# Fitting a minibinder to a DUF1795 protein

How can a small protein cover a surface that mixes greasy side chains with charged ones, without burying polar groups that have no partner? That is the problem posed by this DUF1795 domain-containing protein from Actinomycetes, where the site spans a helix, neighboring strands and a loop. Every structure and outcome here reflects how a computer prediction sees the interface, and none comes from the lab.

Target sequence: MTTYSYPSDTFPTNPKITLDVPEGWEPLIVPATILAIGRTTEAGTFRPNVIVAISRYGAGYELQVAIDAVIAKFGSLEQAAQIGSDVSTINGREWAHIESSFVDSRVGTLVQAAHLAIVEHGEVVDLIQVTGTVTGSQAQDGLINEIREIQRSVVASVG

Starting binder, 64 residues: SKRSKFIKKIEGKKYAFIVYYNEKTKRYYVVIVNLDAENAGLIDSKFIRLTKEQAEEVKKILSQ

Modelled complex:
Amino acid sequence: MTTYSYPSDTFPTNPKITLDVPEGWEPLIVPATILAIGRTTEAGTFRPNVIVAISRYGAGYELQVAIDAVIAKFGSLEQAAQIGSDVSTINGREWAHIESSFVDSRVGTLVQAAHLAIVEHGEVVDLIQVTGTVTGSQAQDGLINEIREIQRSVVASVG
Amino acid sequence: SKRSKFIKKIEGKKYAFIVYYNEKTKRYYVVIVNLDAENAGLIDSKFIRLTKEQAEEVKKILSQ
Repeated sequence: MTTYSYPSDTFPTNPKITLDVPEGWEPLIVPATILAIGRTTEAGTFRPNVIVAISRYGAGYELQVAIDAVIAKFGSLEQAAQIGSDVSTINGREWAHIESSFVDSRVGTLVQAAHLAIVEHGEVVDLIQVTGTVTGSQAQDGLINEIREIQRSVVASVG
Repeated sequence: SKRSKFIKKIEGKKYAFIVYYNEKTKRYYVVIVNLDAENAGLIDSKFIRLTKEQAEEVKKILSQ
């Protein structure tokens, strides 16, 4: 008889996530996400938000796979236009950052910033997705810069 | 060098299939991206390591 456990050395808990939240943002409860925050806005307007999700994969998953998946998803959207893409080291961890605009049928023009890292620990590879969303006009008003600041503040740690 | 080598991408209306070969594991992998996922900003995908039999079928179909 063999006992397997969660958490365990082989199957660890999710990485711990912290991020810094500027004035005007508040927590949101979004099912199936690790955490979410939204910017306070007028009733009836699109609420800027940042959502953190973690997906667990097996051996072989790597950051480039996530980048390719984001590019494929964004490229499939109406009137998609890539704004930028890079990979940099932030707080000792490699993060990919991909921004795109596209037309959403319900809201109109959206700008999304996908901010991605992987964490290899135990026998798993965890993908951390920190995705920010604003409308095109909110991006022009500078709210995308608040999203980028939140994303740069993210620390993921294990142990 | 590189851990994964891009092999091919196939895009349909609802899904994209991206095929990789990983130099370290010597295995083929497929990521299946849900292009129709409700939350556009969060990737909804599956990452599948192919068996040797599946890899042979994929190589026959994709890398002609």

All mutations are in the binder. Each design is made from the current lead and compared with it, beginning with the starting binder.

## The helix face

Q: Is the Y29I, V33F design predicted to outperform the current lead at binding?

A: No, it underperforms badly. On the binder's third strand, Y29 grazes the target's A59 and G60, while V33 rests on the target's helix at A69. The variant has no reliable pose. Phenylalanine may be too bulky for this close approach, but either mutation could be responsible.

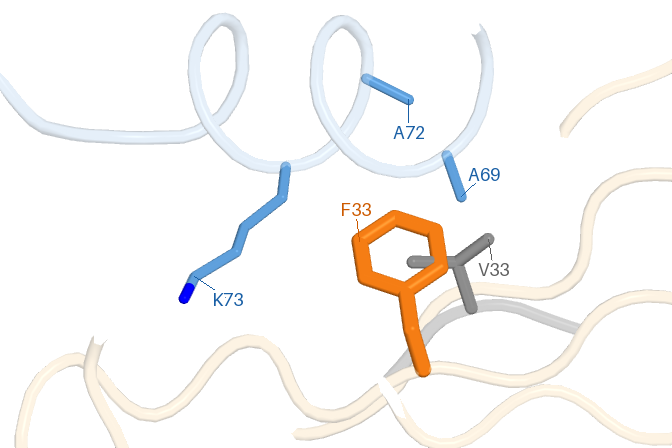
V33F beside the target's A69, A72 and K73, with the old side chain gray, the new one orange and target residues blue. The close-ups each come from a single predicted structure, whose polar contacts are dashed; some don't hold up in repeat predictions, and the text doesn't count them.

Q: What does I43Q do to the binder's predicted affinity?

A: It lowers it sharply. The binder's loop residue I43 nestles among the target's A66, A69, V70, L127 and Q129, and its backbone hydrogen-bonds to Q129. With glutamine, no convincing complex forms. A polar amide probably suits this largely greasy pocket poorly.

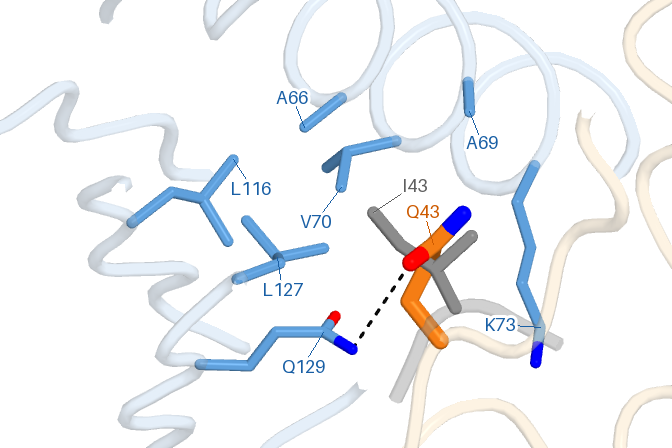
I43Q among the target's A66, A69, V70, L127 and Q129.

Q: Would R3A with L35Y strengthen the modelled grip?

A: No, it weakens it greatly. The binder's R3 only brushes the target's E62, while its loop residue L35 lies against the target's S76 and makes a backbone hydrogen bond to K73. The variant's placement is uncertain. Tyrosine may crowd the helix, though the loss of arginine's charge could also matter.

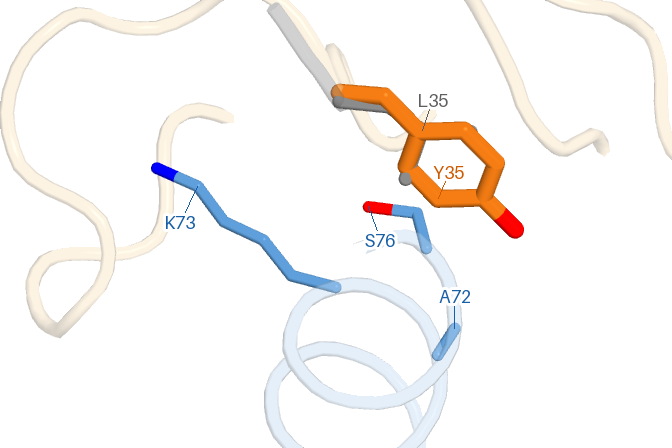
L35Y near the target's A72, K73 and S76.

Q: Is the I43F, F47M design predicted to be a stronger or weaker binder than the current lead?

A: Weaker. Besides putting a ring into the isoleucine's pocket, it removes one from the binder's fourth strand, where F47 covers the target's Y57, G60, Y61 and V65. No dependable pose remains. Both new residues are hydrophobic, so shape probably matters as well as greasiness.

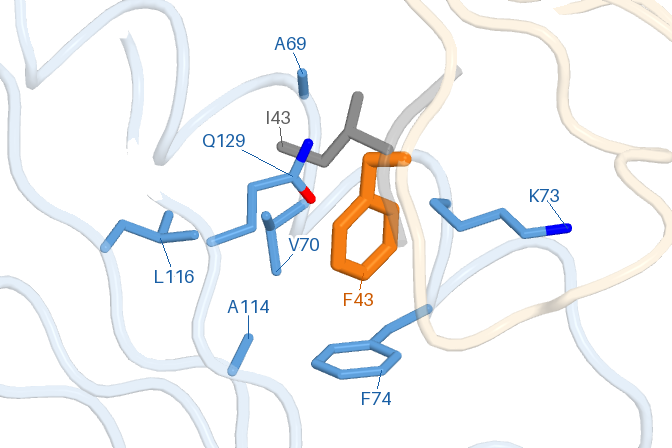
I43F among the target's A69, V70, K73, F74 and Q129.

## The loop across the helix and strands

Q: Does A37S earn a predicted tag of better, worse or tie?

A: Better. The binder's A37 already makes a backbone hydrogen bond to the target's K73. Serine keeps it and adds a side-chain bond to the same residue, a plausible benefit from a hydroxyl that takes little room. A37S joins the current lead.

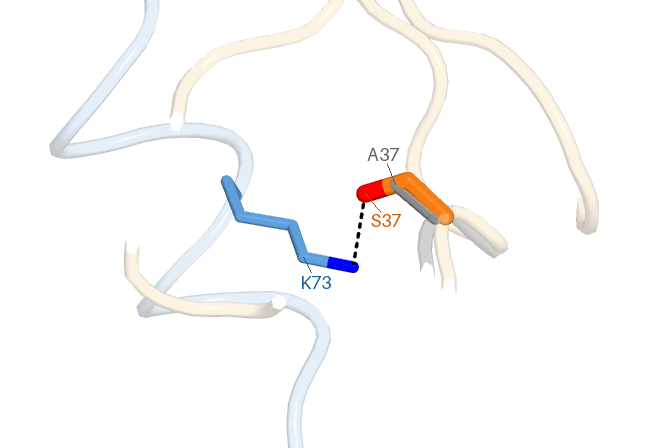
A37S beside the target's K73.

Q: Does the V33T, L42M design outperform the current lead in predicted binding?

A: No, it underperforms. The binder's T33 still meets the target's A69, and M42 extends leucine's contact with the target's I51 and A53 to V52, Q129 and T131. However, backbone bonds to the target's K73 shift from the binder's L35 and S37 to N39 and M42, and the binder's S45 loses its bond to the target's Y57. Wider contact may come at the cost of a rearranged loop.

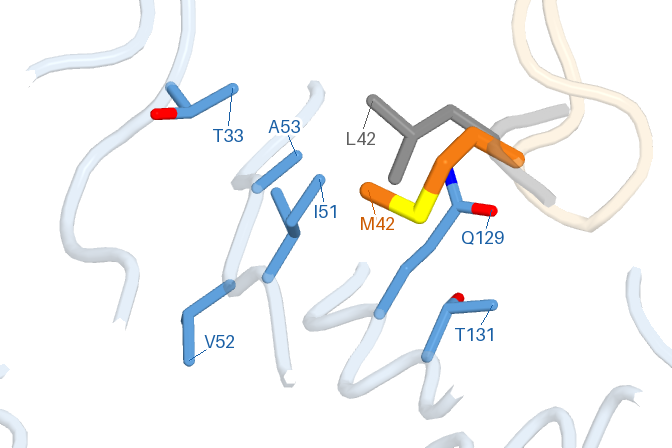
L42M near the target's I51, V52, A53, Q129 and T131.

## The target's loop from Y57 to E62

Q: What is F47T expected to do to affinity?

A: Lower it. Where the binder's phenylalanine covers the target's Y57, G60, Y61 and V65, threonine hardly reaches Y57 and Y61. It likely lacks the broad, flat surface this patch favors.

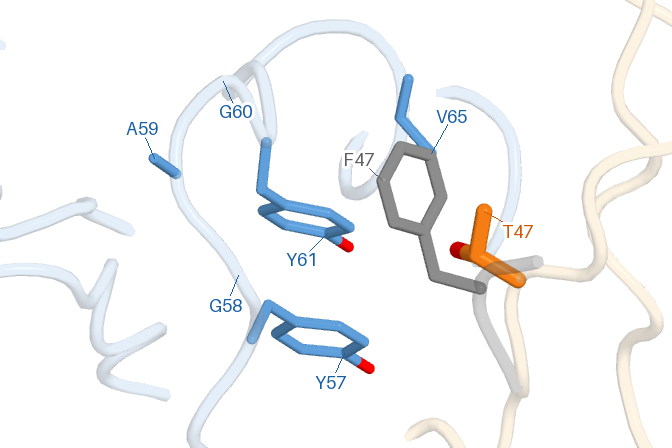
F47T near the target's Y57, G60, Y61 and V65.

Q: Would R3Y with R27K strengthen the predicted grip?

A: Yes, greatly. In the current lead, the binder's R3 forms a salt bridge with the target's E120. Tyrosine gives that up to lie against the target's E62 and bond to it through the backbone. The binder's S1 now meets the target's Q64, K2 bonds to the target's E62, and N22 bonds to the backbone of the target's G60.

Binder position 27 has no lasting target contact as either residue. This suggests that tyrosine settles the binder's N-terminus, though it is not tested alone. Both mutations carry forward.

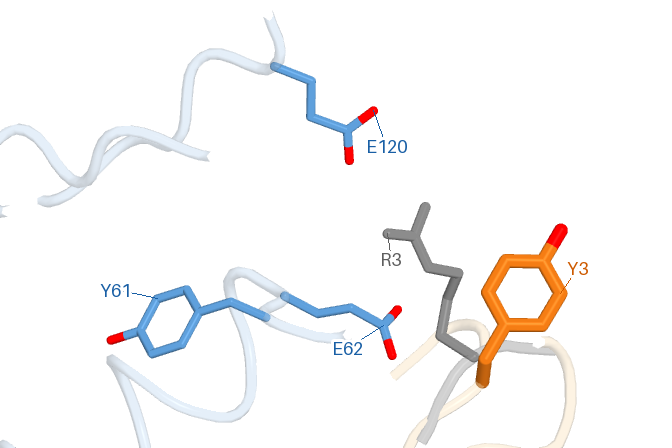
R3Y near the target's Y61, E62 and E120.

## The binder's sheet and N-terminus

Q: Is the Y29S, V33M design expected to bind more strongly or more weakly than the current lead?

A: Much more weakly. Serine removes the binder's ring that lies on the target's G60, while methionine lengthens the side chain facing the target's A69. The prediction finds no trustworthy pose. Lost packing, crowding or both could explain this.

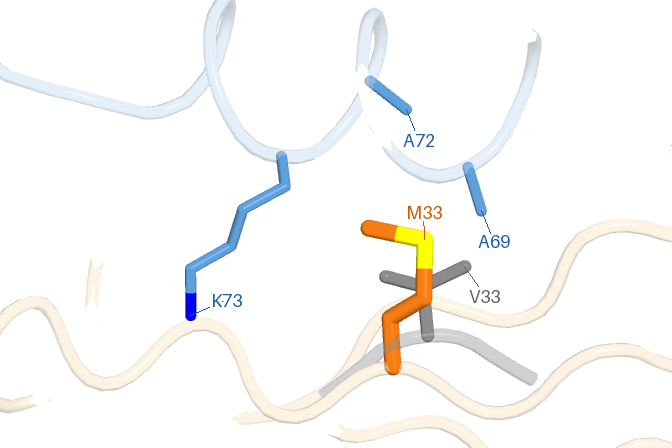
V33M beside the target's A69, A72 and K73.

Q: Better, worse or tie: which predicted tag fits Y3E with E11V?

A: Worse. The binder's E3 keeps the backbone bond to the target's E62, but replaces ring packing with a nearby negative charge, which probably repels it. The contacts gained by the binder's S1, K2 and N22 disappear. At binder position 11, only a faint touch on the target's A72 is lost.

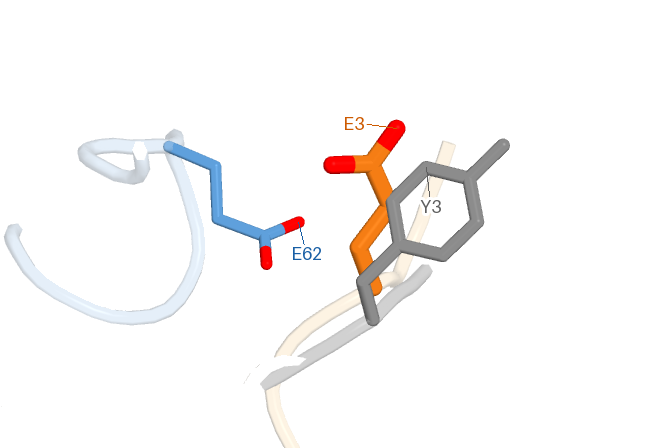
Y3E beside the target's E62.

Q: Is the Y20W, F47H design predicted to outperform the current lead?

A: No, it falls far short. On the binder's second strand, Y20 leans on the target's V65 and hydrogen-bonds to D68. Tryptophan is larger and lacks the hydroxyl, while histidine offers a smaller, more polar ring than the binder's F47. With no settled pose, the two effects cannot be separated.

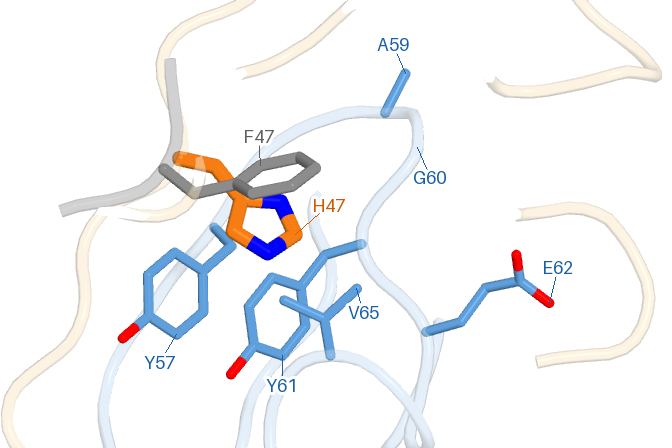
F47H near the target's Y57, G60, Y61 and V65, with the variant laid onto the earlier design's pose.

Q: What does F47L do to the computed affinity?

A: It lowers it steeply. Leucine retains only the target's Y61 from phenylalanine's patch. The binder's Y3 also loses its packing on the target's E62, and its N22 and Y29 let go of the target's G60. The ring seems to support this whole edge in a way a branched hydrocarbon cannot.

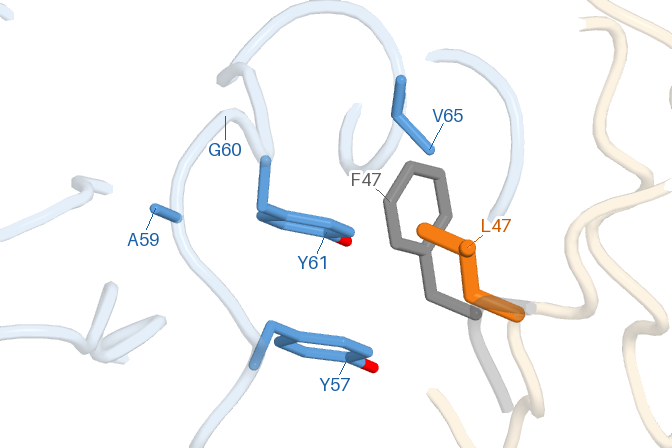
F47L near the target's Y57, G60, Y61 and V65.

Q: Would V33W strengthen the binder's modelled grip?

A: No, it weakens it severely. Valine's contact with the target's A69 gives way to a complex that cannot be placed reliably. This lone mutation suggests there is little room against the helix, consistent with the phenylalanine and methionine designs. Similarly sized threonine preserves the contact.

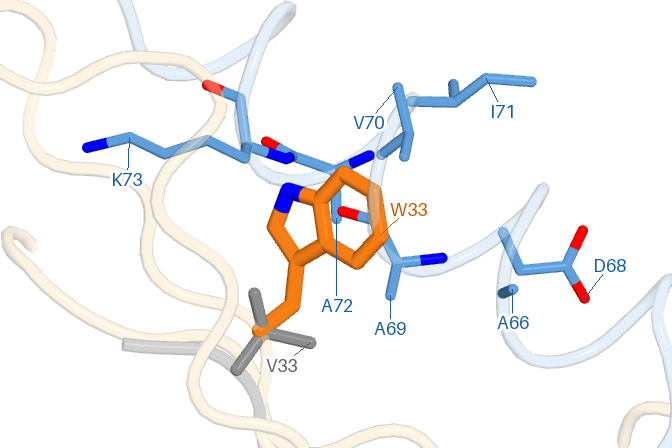
V33W near the target's A66, D68, A69, A72 and K73, with the variant laid onto the earlier design's pose.

## The rim of the interface

Q: Is N22I with V33T predicted to give a stronger or weaker binder?

A: Weaker. The binder's I22 touches the target's G60 and E62 but cannot replace asparagine's hydrogen bond to the G60 backbone. The binder's K2 and Y3 lose their hold on the target's E62, while its K24 gains a salt bridge to E120 and Y29 a bond to the A59 backbone. The binder's T33 still meets the target's A69, but V33T appears in another weaker design and may share the cost.

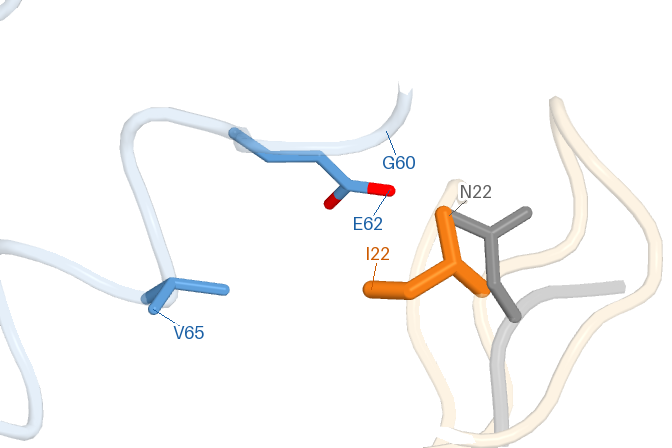
N22I near the target's G60, E62 and V65.

Q: Would the prediction tag N22S with T25I as better, worse or tie?

A: Worse. The binder's S22, probably too short, loses the bond to the target's G60. In the adjoining loop, I25 sits on the target's A59 and G60, where threonine only skims G60. The binder's K24 pairs with the target's E120 and its Y29 shifts from G60 to V65, but its Y3 loses packing on E62 and F47 on V65. The new contacts apparently do not repay the losses.

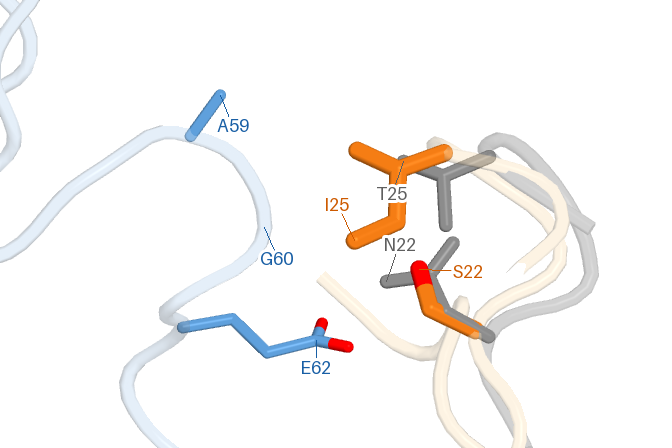
T25I and N22S near the target's A59, G60 and E62.

Q: Does the E11N, A40E design outperform the current lead in modelled binding?

A: Yes, it outperforms it. The binder's N11 gives up glutamate's slight contact with the target's A72, and E40 just brushes the target's I51, whereas alanine rests on L77 and F102. These local changes do not explain the gain. Elsewhere, the binder's Y3 trades its backbone bond to the target's E62 for a side-chain bond and settles onto Q64 and V65, while the binder's S1 loses its packing and K2 its backbone bond. Both mutations are kept, and neither can be credited alone.

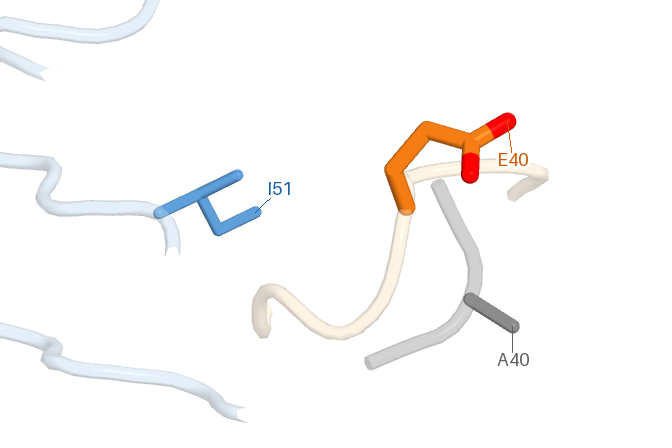
A40E near the target's I51, with the old binder laid onto the new pose.

## What this target wants

The best design overall carries R3Y, E11N, R27K, A37S and A40E. It is predicted to bind far better than the starting binder, with a confidently modelled interface.

Final sequence: SKYSKFIKKINGKKYAFIVYYNEKTKKYYVVIVNLDSENEGLIDSKFIRLTKEQAEEVKKILSQ

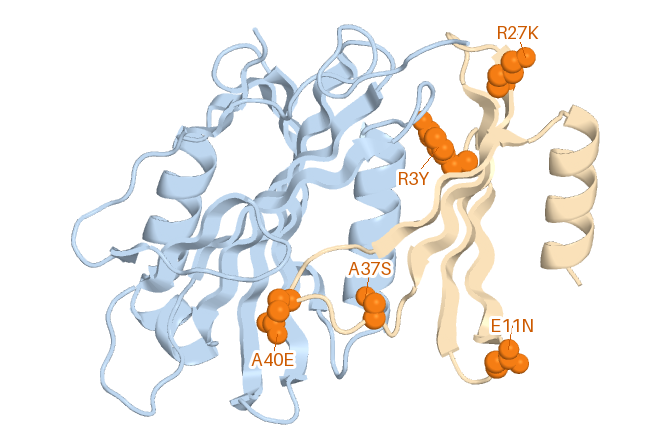
The whole final complex, with the target pale blue, the binder pale orange and side chains that differ from the start as orange spheres.

The predictions favor a closely fitted hydrophobic center. The binder keeps isoleucine at 43 for the pocket around the target's V70 and L127, compact valine at 33 against the target's A69, and phenylalanine at 47 over the target's Y57 and Y61. The binder's Y20, Y29, L35 and L42 also stay, although their replacements are tested only in pairs.

At the edges, the predictions favor tyrosine at binder position 3 beside the target's E62, and asparagine at 22 to reach the target's G60 backbone. Small, polar serine suits binder position 37 near the target's K73, though only its backbone bond persists in the final model.

The predictions argue against bulk at binder position 33, glutamine at 43, losing the phenyl ring at 47 and, less directly, negative charge beside the target's E62. Extra packing does not appear to help when it comes with the loss of established hydrogen bonds.